Engineer: The target is a DUF86 domain-containing protein from Cyanophyceae, possibly just one domain of it: MAFLIENYDELMALHRVVMEAKFSVEPNDPVIQGSPFVSTIANQVVEALIEMEVEKEGETSRLKWQEWRKLSPERREYQIIQAKLKSNTSWKTWNFDQQVKYVKDLASPLQVADELISNFLN

The starting binder is a nanobody, numbered sequentially along its chain: EVQLVESGGGLVQPGGSLRLSCAASGGIFSGGVIGWFRQAPGKEREFVAAISVSDGNTAYADSVKGRFTISADNSKNTAYLQMNSLKPEDTAVYYCAKLGLFTKDDWGQGTLVTVSS

Structure prediction before any mutation:
């Protein structure tokens, strides 16, 4: 049985919980950040928030969220992802597509440009 | 925190053109959305145009589509609003803003545009 969240404040709360759990410096459960299931949740929650805000406030909300979602080297999350990749190197034996997906899952709901993916994998 | 200064406002005849500038100091545009808004006397402030500085995606109000063009020059920390085919109803104080998602918006002081014969 599925459950549904349609309340904006509850979706925002879930977004904050996901961000805190994924991008903690010393997580109690280190599996969370790289989980593809958490990645799916993280992305879906942001996409739902965007749709609701655009409906109410227009396309500037979409631009603000899209800009916020872009991972860049100046962001705190970038350092956390980098530290994760350095501390657990099992991914280095995976094929390229798996490595790319792992980086994207670590970063979700943030989006990683190809250039940054190359930086992480090198 | 970014300080924004608008310039380029003035008096222009209907059908004329103006280019507004929004220069940032104390910070840079990087990673932001820059918007132009306007407020006519007795009216609420309304959205005009916005640009995502990192990838150039834009949004426009229906009332200005095809007439106004927003752009940004990251090397100069400046956004521009090119206003063509101006109409008397475009008369307003134009404000530049850096729009925040989880942070407070930063607003400029405004520049007056008057379109009149």
């Amino acid at each position: 049985m599925a459950f549904l969240i349609e309340n904006y404040d509850e979706l925002m709360a879930l977004h904050r919980v996901v961000m805190e759990a994924k991008f903690s410096v010393e997580p109690n459960d280190p599996v969370i950040q790289g989980s593809p299931f958490v990645s799916t949740i993280a992305n879906q929650v942001v996409e739902a928030l965007i749709e609701m805000e655009v409906e109410k406030e227009g396309e500037t909300s979409r631009l603000k969220w899209q800009e916020w979602r872009k991972l860049s080297p100046e962001r705190r999350e970038y350092q956390i992802i980098q530290a994760k990749l350095k501390s657990n190197t099992s991914w280095k034996t995976w094929n390229f597509d798996q490595q790319v997906k792992y980086v994207k899952d670590l970063a979700s709901p943030l989006q990683v440009a190809d250039e940054l993916i190359s930086n992480f994998l090198n | 925190e970014v300080q924004l200064v608008e310039s380029g406002g003035g008096l222009v005849q209907p059908g004329g053109s103006l280019r507004l500038s929004c220069a940032a100091s104390g910070g840079i545009f990087s990673g932001g959305v820059i918007g132009w808004f306007r407020q006519a006397p007795g009216k609420e402030r309304e959205f005009v145009a916005a640009i995502s500085v990192s990838d150039g995606n834009t949004a426009y109000a229906d009332s200005v589509k095809g007439r106004f063009t927003i752009s940004a020059d990251n090397s100069k920390n400046t956004a521009y609003l090119q206003m063509n085919s101006l109409k008397p109803e475009d008369t307003a104080v134009y404000y530049c803003a850096k729009l925040g998602l989880f942070t407070k918006d930063d607003w400029g002081q405004g520049t007056l545009v008057t379109v009149s014969s």

Where do they meet?

Analyst: At a mostly helical site on the target, comprising Met12, His15, Glu53, much of the stretch from Glu59 to Trp68, and Lys70 in a loop. The binder's CDR1 and CDR2 hydrogen-bond to target Glu67, its CDR3 lies against target Lys64, Trp65 and Trp68, and its framework Phe47 rests on target Thr60. Every structure and every gain, loss or tie here is computed, not measured.

Engineer: The first candidate has tyrosine in place of Ala50, a CDR2 residue that grazes target Thr60 and Leu63. What is the prediction for complex formation?

Analyst: It is predicted to be strongly disfavoured, with no reliable binding arrangement. There is probably too little room for a ring so close to the target helix.

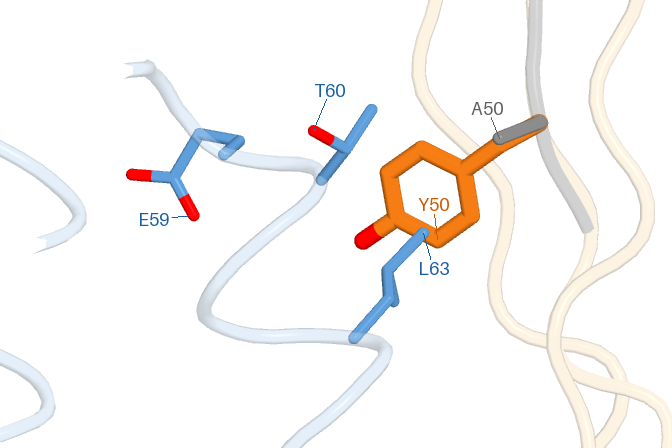
Tyrosine in place of Ala50, overlaid on the earlier pose near target Glu59, Thr60 and Leu63, with the old side chain gray, the new one orange and target residues blue. In every panel, a dashed line is a polar contact in that particular model; the description keeps to bonds found in a majority of the models.

Engineer: Next come tyrosine in place of Ser52, methionine in place of Ala59 and threonine in place of Leu101. Ser52 hydrogen-bonds to target Glu67, Ala59 brushes target Glu59 and Leu63, and Leu101 in CDR3 lies against target Lys64, Trp65 and Trp68. Is this a better binder?

Analyst: No, a far worse one by prediction, and it finds no convincing pose. Tyrosine may crowd the target helix, but the three substitutions can't be judged separately.

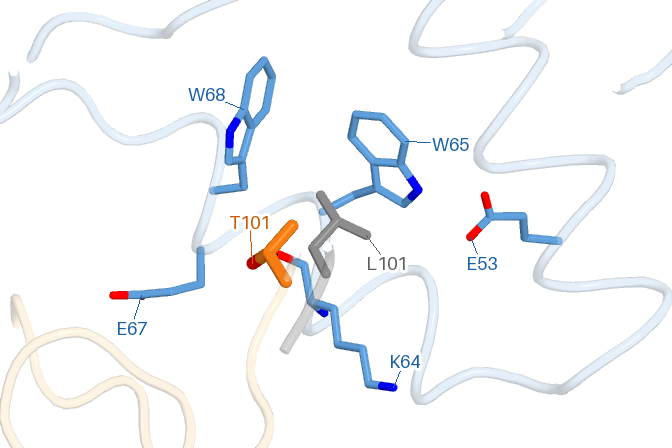
Threonine in place of Leu101, with target Lys64, Trp65 and Trp68.

Engineer: Take alanine in place of Ser52 alone, removing the hydroxyl that bonds to target Glu67. Is the effect on affinity positive, negative or null?

Analyst: The computed effect is about null, so the starting design remains the current lead. Alanine simply rests against Glu67, which suggests that the serine's hydrogen bond contributes little overall.

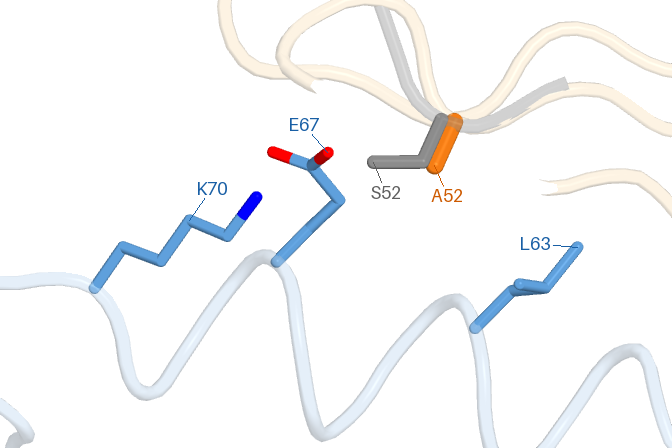
Alanine in place of Ser52, with target Leu63, Glu67 and Lys70.

Engineer: Now glutamate in place of Gly32, threonine in place of Asp55 and phenylalanine in place of Leu101. The backbone of Gly32, in CDR1, bonds to target Glu67, Asp55 in CDR2 forms a salt bridge with target Lys70, and Leu101 meets the target's Lys64 and both tryptophans. Would this bind less well than the current lead?

Analyst: Yes, it is predicted to bind far less well, and no dependable complex emerges. A new negative charge beside Glu67 is one plausible cause, though either of the other substitutions could contribute.

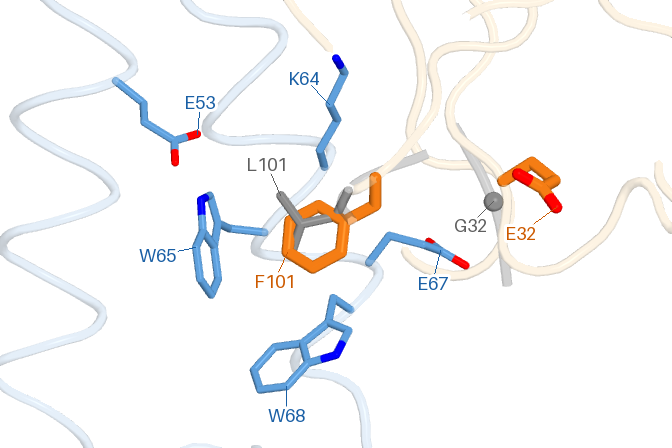
Phenylalanine in place of Leu101 and glutamate in place of Gly32, with target Lys64, Trp65, Glu67 and Trp68.

Engineer: What does lysine in place of Ala50, at that light contact with target Thr60 and Leu63, do to complex formation?

Analyst: It is predicted to disfavour it heavily, again without a credible pose. Target Glu59 is nearby, but lysine fares like tyrosine. Size is the likely shared problem.

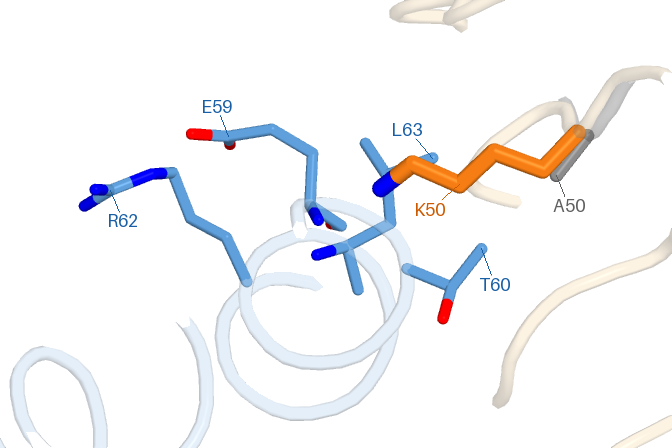
Lysine in place of Ala50, overlaid on the earlier pose near target Glu59, Thr60, Arg62 and Leu63.

Engineer: Consider glycine in place of Ser52, leucine in place of Val53 and glutamine in place of Leu101. Ser52 bonds to target Glu67, Val53 only skims it, and Leu101 lies on target Lys64, Trp65 and Trp68. Do these make a better binder?

Analyst: Yes, the model says so, and this becomes the current lead. Gly52 gives up the serine's bond, but binder Leu53 and Ser54 gain backbone hydrogen bonds to Glu67, while Ser54 loses its bond to target Lys70. Gln101 keeps the leucine's partners. CDR2 may be settling more closely around the glutamate, though this candidate can't assign credit to any one substitution.

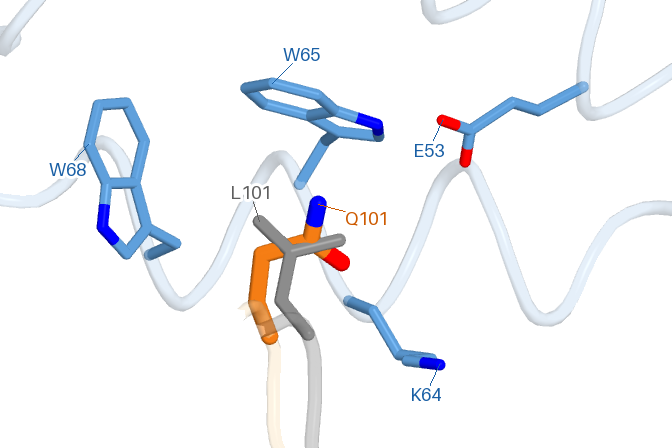
Glutamine in place of Leu101, with target Glu53, Lys64, Trp65 and Trp68.

Engineer: Phe102 in CDR3 sits against target Met12, Trp65 and Trp68. With asparagine in place of Phe102, which way does affinity move?

Analyst: The predicted effect is strongly negative. Asparagine holds no lasting contact with the target, and a new backbone bond from binder Gly100 to target Lys64 doesn't compensate. A small polar amide presumably can't cover that hydrophobic patch as an aromatic ring does.

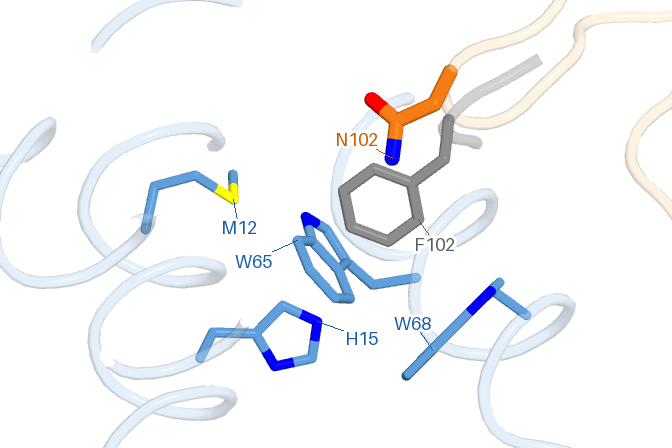
Asparagine in place of Phe102, with target Met12, His15, Trp65 and Trp68.

Engineer: The next candidate has serine in place of Gly52, tyrosine in place of Gly100 and threonine in place of Gln101. Gly52 skims target Leu63 and Glu67, Gly100 skims target Lys64, and Gln101 lies along Lys64 and the two tryptophans. Would it bind less well?

Analyst: Yes, weaker binding is expected. Ser52 bonds to Glu67 again and binder Ser54 to target Lys70, but binder Leu53 loses its backbone bond to Glu67. Tyr100 hardly reaches Lys64. Thr101 bonds to the Lys64 backbone and keeps Trp65, but no longer lies against Trp68. Either loss could matter.

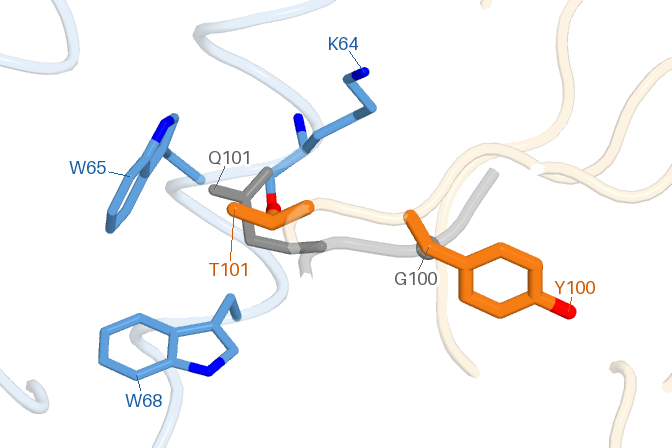
Threonine in place of Gln101 and tyrosine in place of Gly100, with target Lys64, Trp65 and Trp68.

Engineer: Ile51 in CDR2 makes only a glancing contact with target Leu63. How does complex formation respond to leucine in place of Ile51?

Analyst: It is predicted to be essentially unaffected, and the substitution isn't kept. Leucine makes the same faint contact, as suits a similar side chain. Binder Asp55 picks up a backbone bond to target Glu67 without evident benefit.

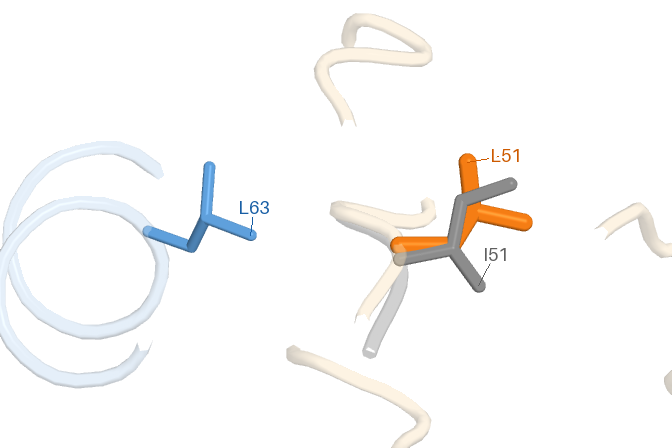
Leucine in place of Ile51, with target Leu63.

Engineer: In the current lead, Asp55 sits close to target Glu67, which is also negatively charged. Does leucine in place of Asp55 improve the binder?

Analyst: Yes, it is predicted to, and it becomes the current lead. Leu55 lies against target Gln66 and bonds to Glu67 through its backbone, although binder Val33 loses its packing with Glu67. Relief of repulsion and added nonpolar contact probably both help.

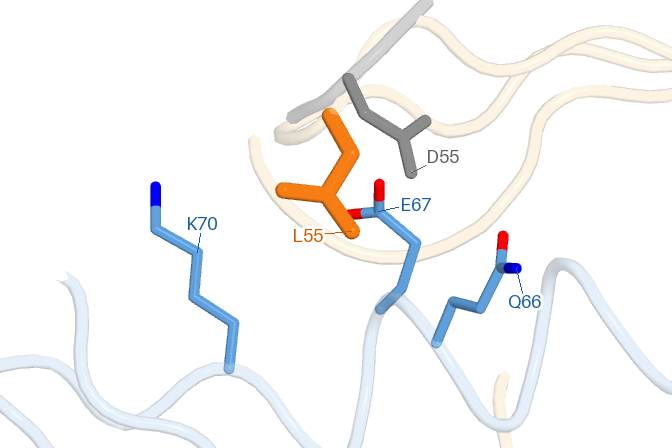
Leucine in place of Asp55, with target Gln66, Glu67 and Lys70.

Engineer: Gly31 in CDR1 just brushes target Glu67. Is threonine in place of Gly31 positive, negative or null for affinity?

Analyst: Roughly null in the model, so glycine stays. Threonine is equally peripheral. Binder Ser54 trades a hydrogen bond to Glu67 for one to target Lys70, perhaps an even exchange.

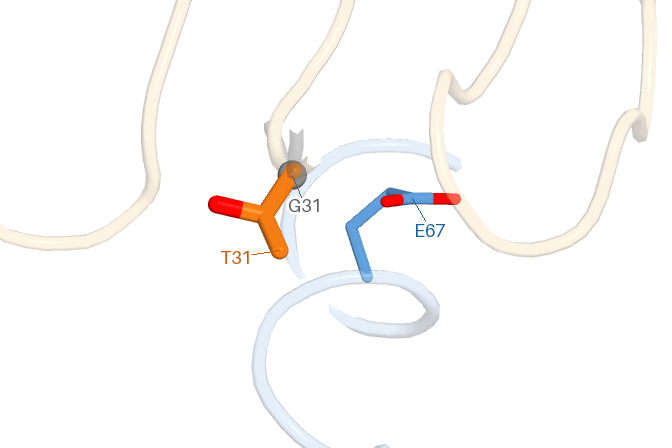
Threonine in place of Gly31, with target Glu67.

Engineer: Leu53 bonds to target Glu67 through its backbone. Would tryptophan in place of Leu53 weaken binding?

Analyst: No, it is expected to bind about as well, and leucine stays. Trp53 keeps that bond, while binder Gly32 loses its own to Glu67. The side chain probably matters little because the backbone makes the contact.

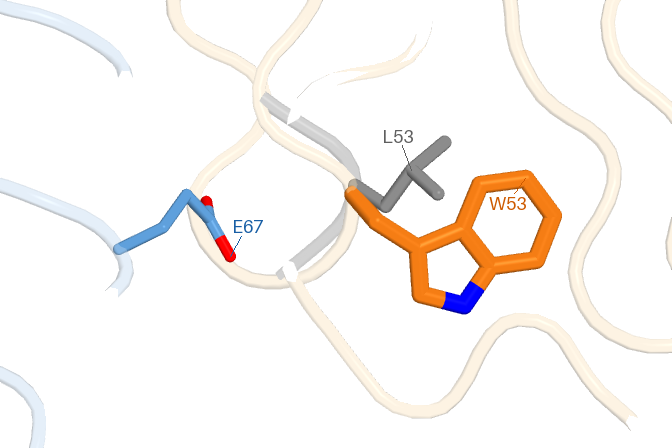
Tryptophan in place of Leu53, with target Glu67.

Engineer: Gly100 in CDR3 has only marginal contact with target Lys64. What is the forecast for complex formation with isoleucine in place of Gly100?

Analyst: It is predicted to be favoured, making this the current lead. Ile100 is just as marginal, so its own contacts don't explain the gain, but neighbouring Leu99 now reaches target Thr60. A branched residue may steady the loop. The earlier tyrosine here came with other substitutions, so it offers no clean comparison.

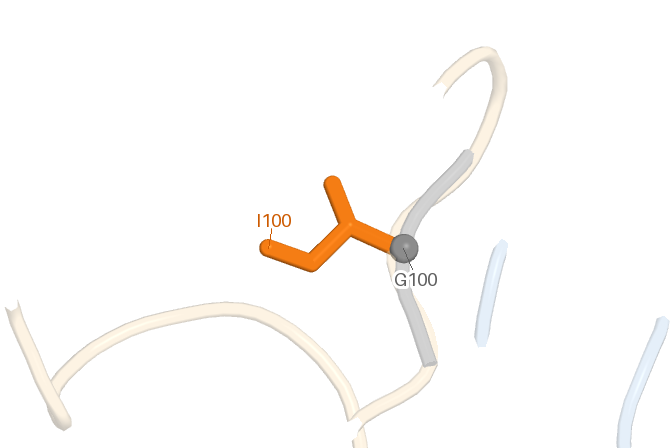
Isoleucine in place of Gly100, with no target residue close enough to be drawn.

Engineer: Leu55 now lies against target Gln66 and Lys70, with its backbone bonded to target Glu67. Does glutamine in place of Leu55 give a better binder?

Analyst: No, a worse one is predicted. Gln55 keeps the bond to Glu67 and adds one to the Gln66 backbone, but loses the leucine's packing. Since glutamine is also uncharged, leucine seems to do more than remove aspartate's charge, probably by covering the nonpolar stems of Gln66 and Lys70.

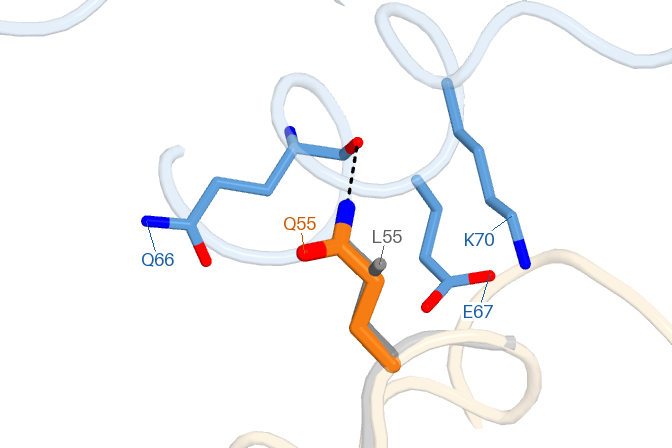
Glutamine in place of Leu55, with target Gln66, Glu67 and Lys70.

Engineer: Val33 in CDR1 nestles against target Leu63 and Lys64. What effect does leucine in place of Val33 have on affinity?

Analyst: A negative one, as computed. Leu33 keeps both partners, but binder Leu99 loses its contact with target Thr60. The longer side chain may disturb the fit of the adjacent CDR3.

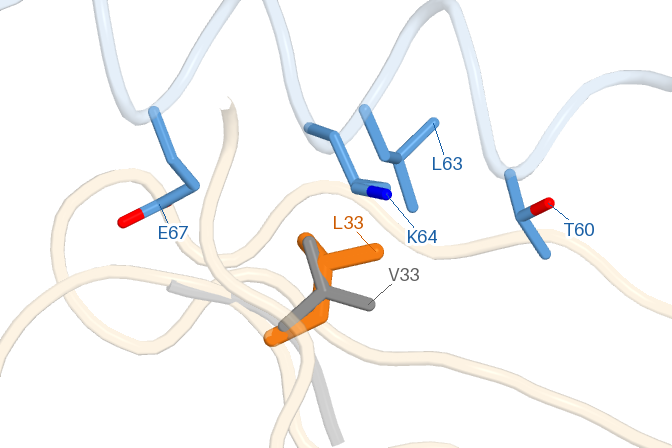
Leucine in place of Val33, with target Thr60, Leu63, Lys64 and Glu67.

Engineer: Gly52 only grazes target Glu67. With serine in place of Gly52 and nothing else changed, would binding be weaker?

Analyst: Yes, it is predicted to be weaker. Serine touches and hydrogen-bonds to Glu67, but binder Leu55 loses its backbone bond there. Restoring serine also coincided with a lost backbone bond earlier. Given that alanine merely matched serine in the starting design, having no side chain may be what lets the loop close around the glutamate.

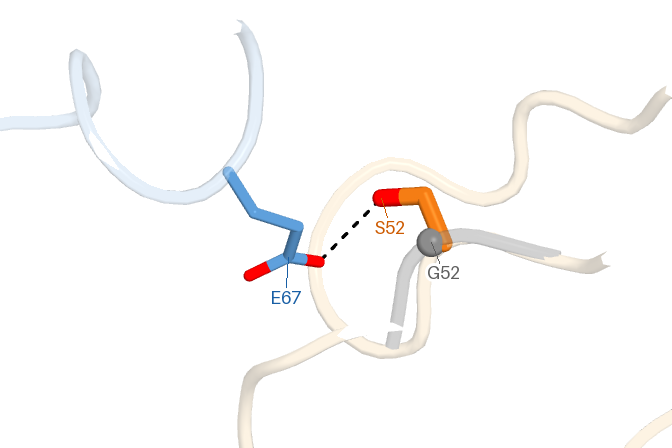
Serine in place of Gly52, with target Glu67.

Engineer: Which design comes out best overall?

Analyst: The one carrying Gly52, Leu53, Leu55, Ile100 and Gln101, which is predicted to bind far better than the start, with a confidently modelled interface: EVQLVESGGGLVQPGGSLRLSCAASGGIFSGGVIGWFRQAPGKEREFVAAIGLSLGNTAYADSVKGRFTISADNSKNTAYLQMNSLKPEDTAVYYCAKLIQFTKDDWGQGTLVTVSS

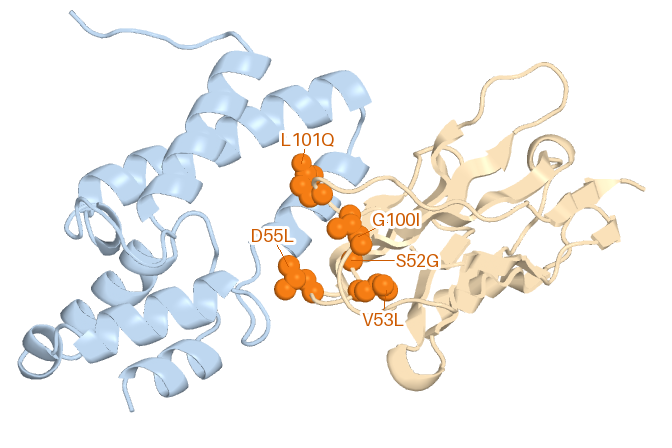
The whole final complex, with the target pale blue, the binder pale orange and side chains that differ from the start as orange spheres.

Engineer: So what does this target want from a binder?

Analyst: The predictions favour surrounding target Glu67 with backbone hydrogen bonds, here from binder Gly32, Leu53, Ser54 and Leu55, helped by glycine at 52. Binder position 55 does best with a nonpolar side chain against target Gln66 and Lys70, while binder Asn57 adds a hydrogen bond to Gln66.

In CDR3, they favour aromatic Phe102 on target Met12, Trp65 and Trp68, and isoleucine over glycine at 100. Leucine and glutamine at 101 both span target Lys64 and the tryptophans. Binder Val33, Phe47 and Leu99 together cover target Thr60, Leu63 and Lys64.

They argue against bulk at binder position 50, lengthening Val33, a small polar residue at 102 and negative charge near target Glu67. They also warn against adding a side-chain hydrogen bond at the cost of packing or a backbone bond.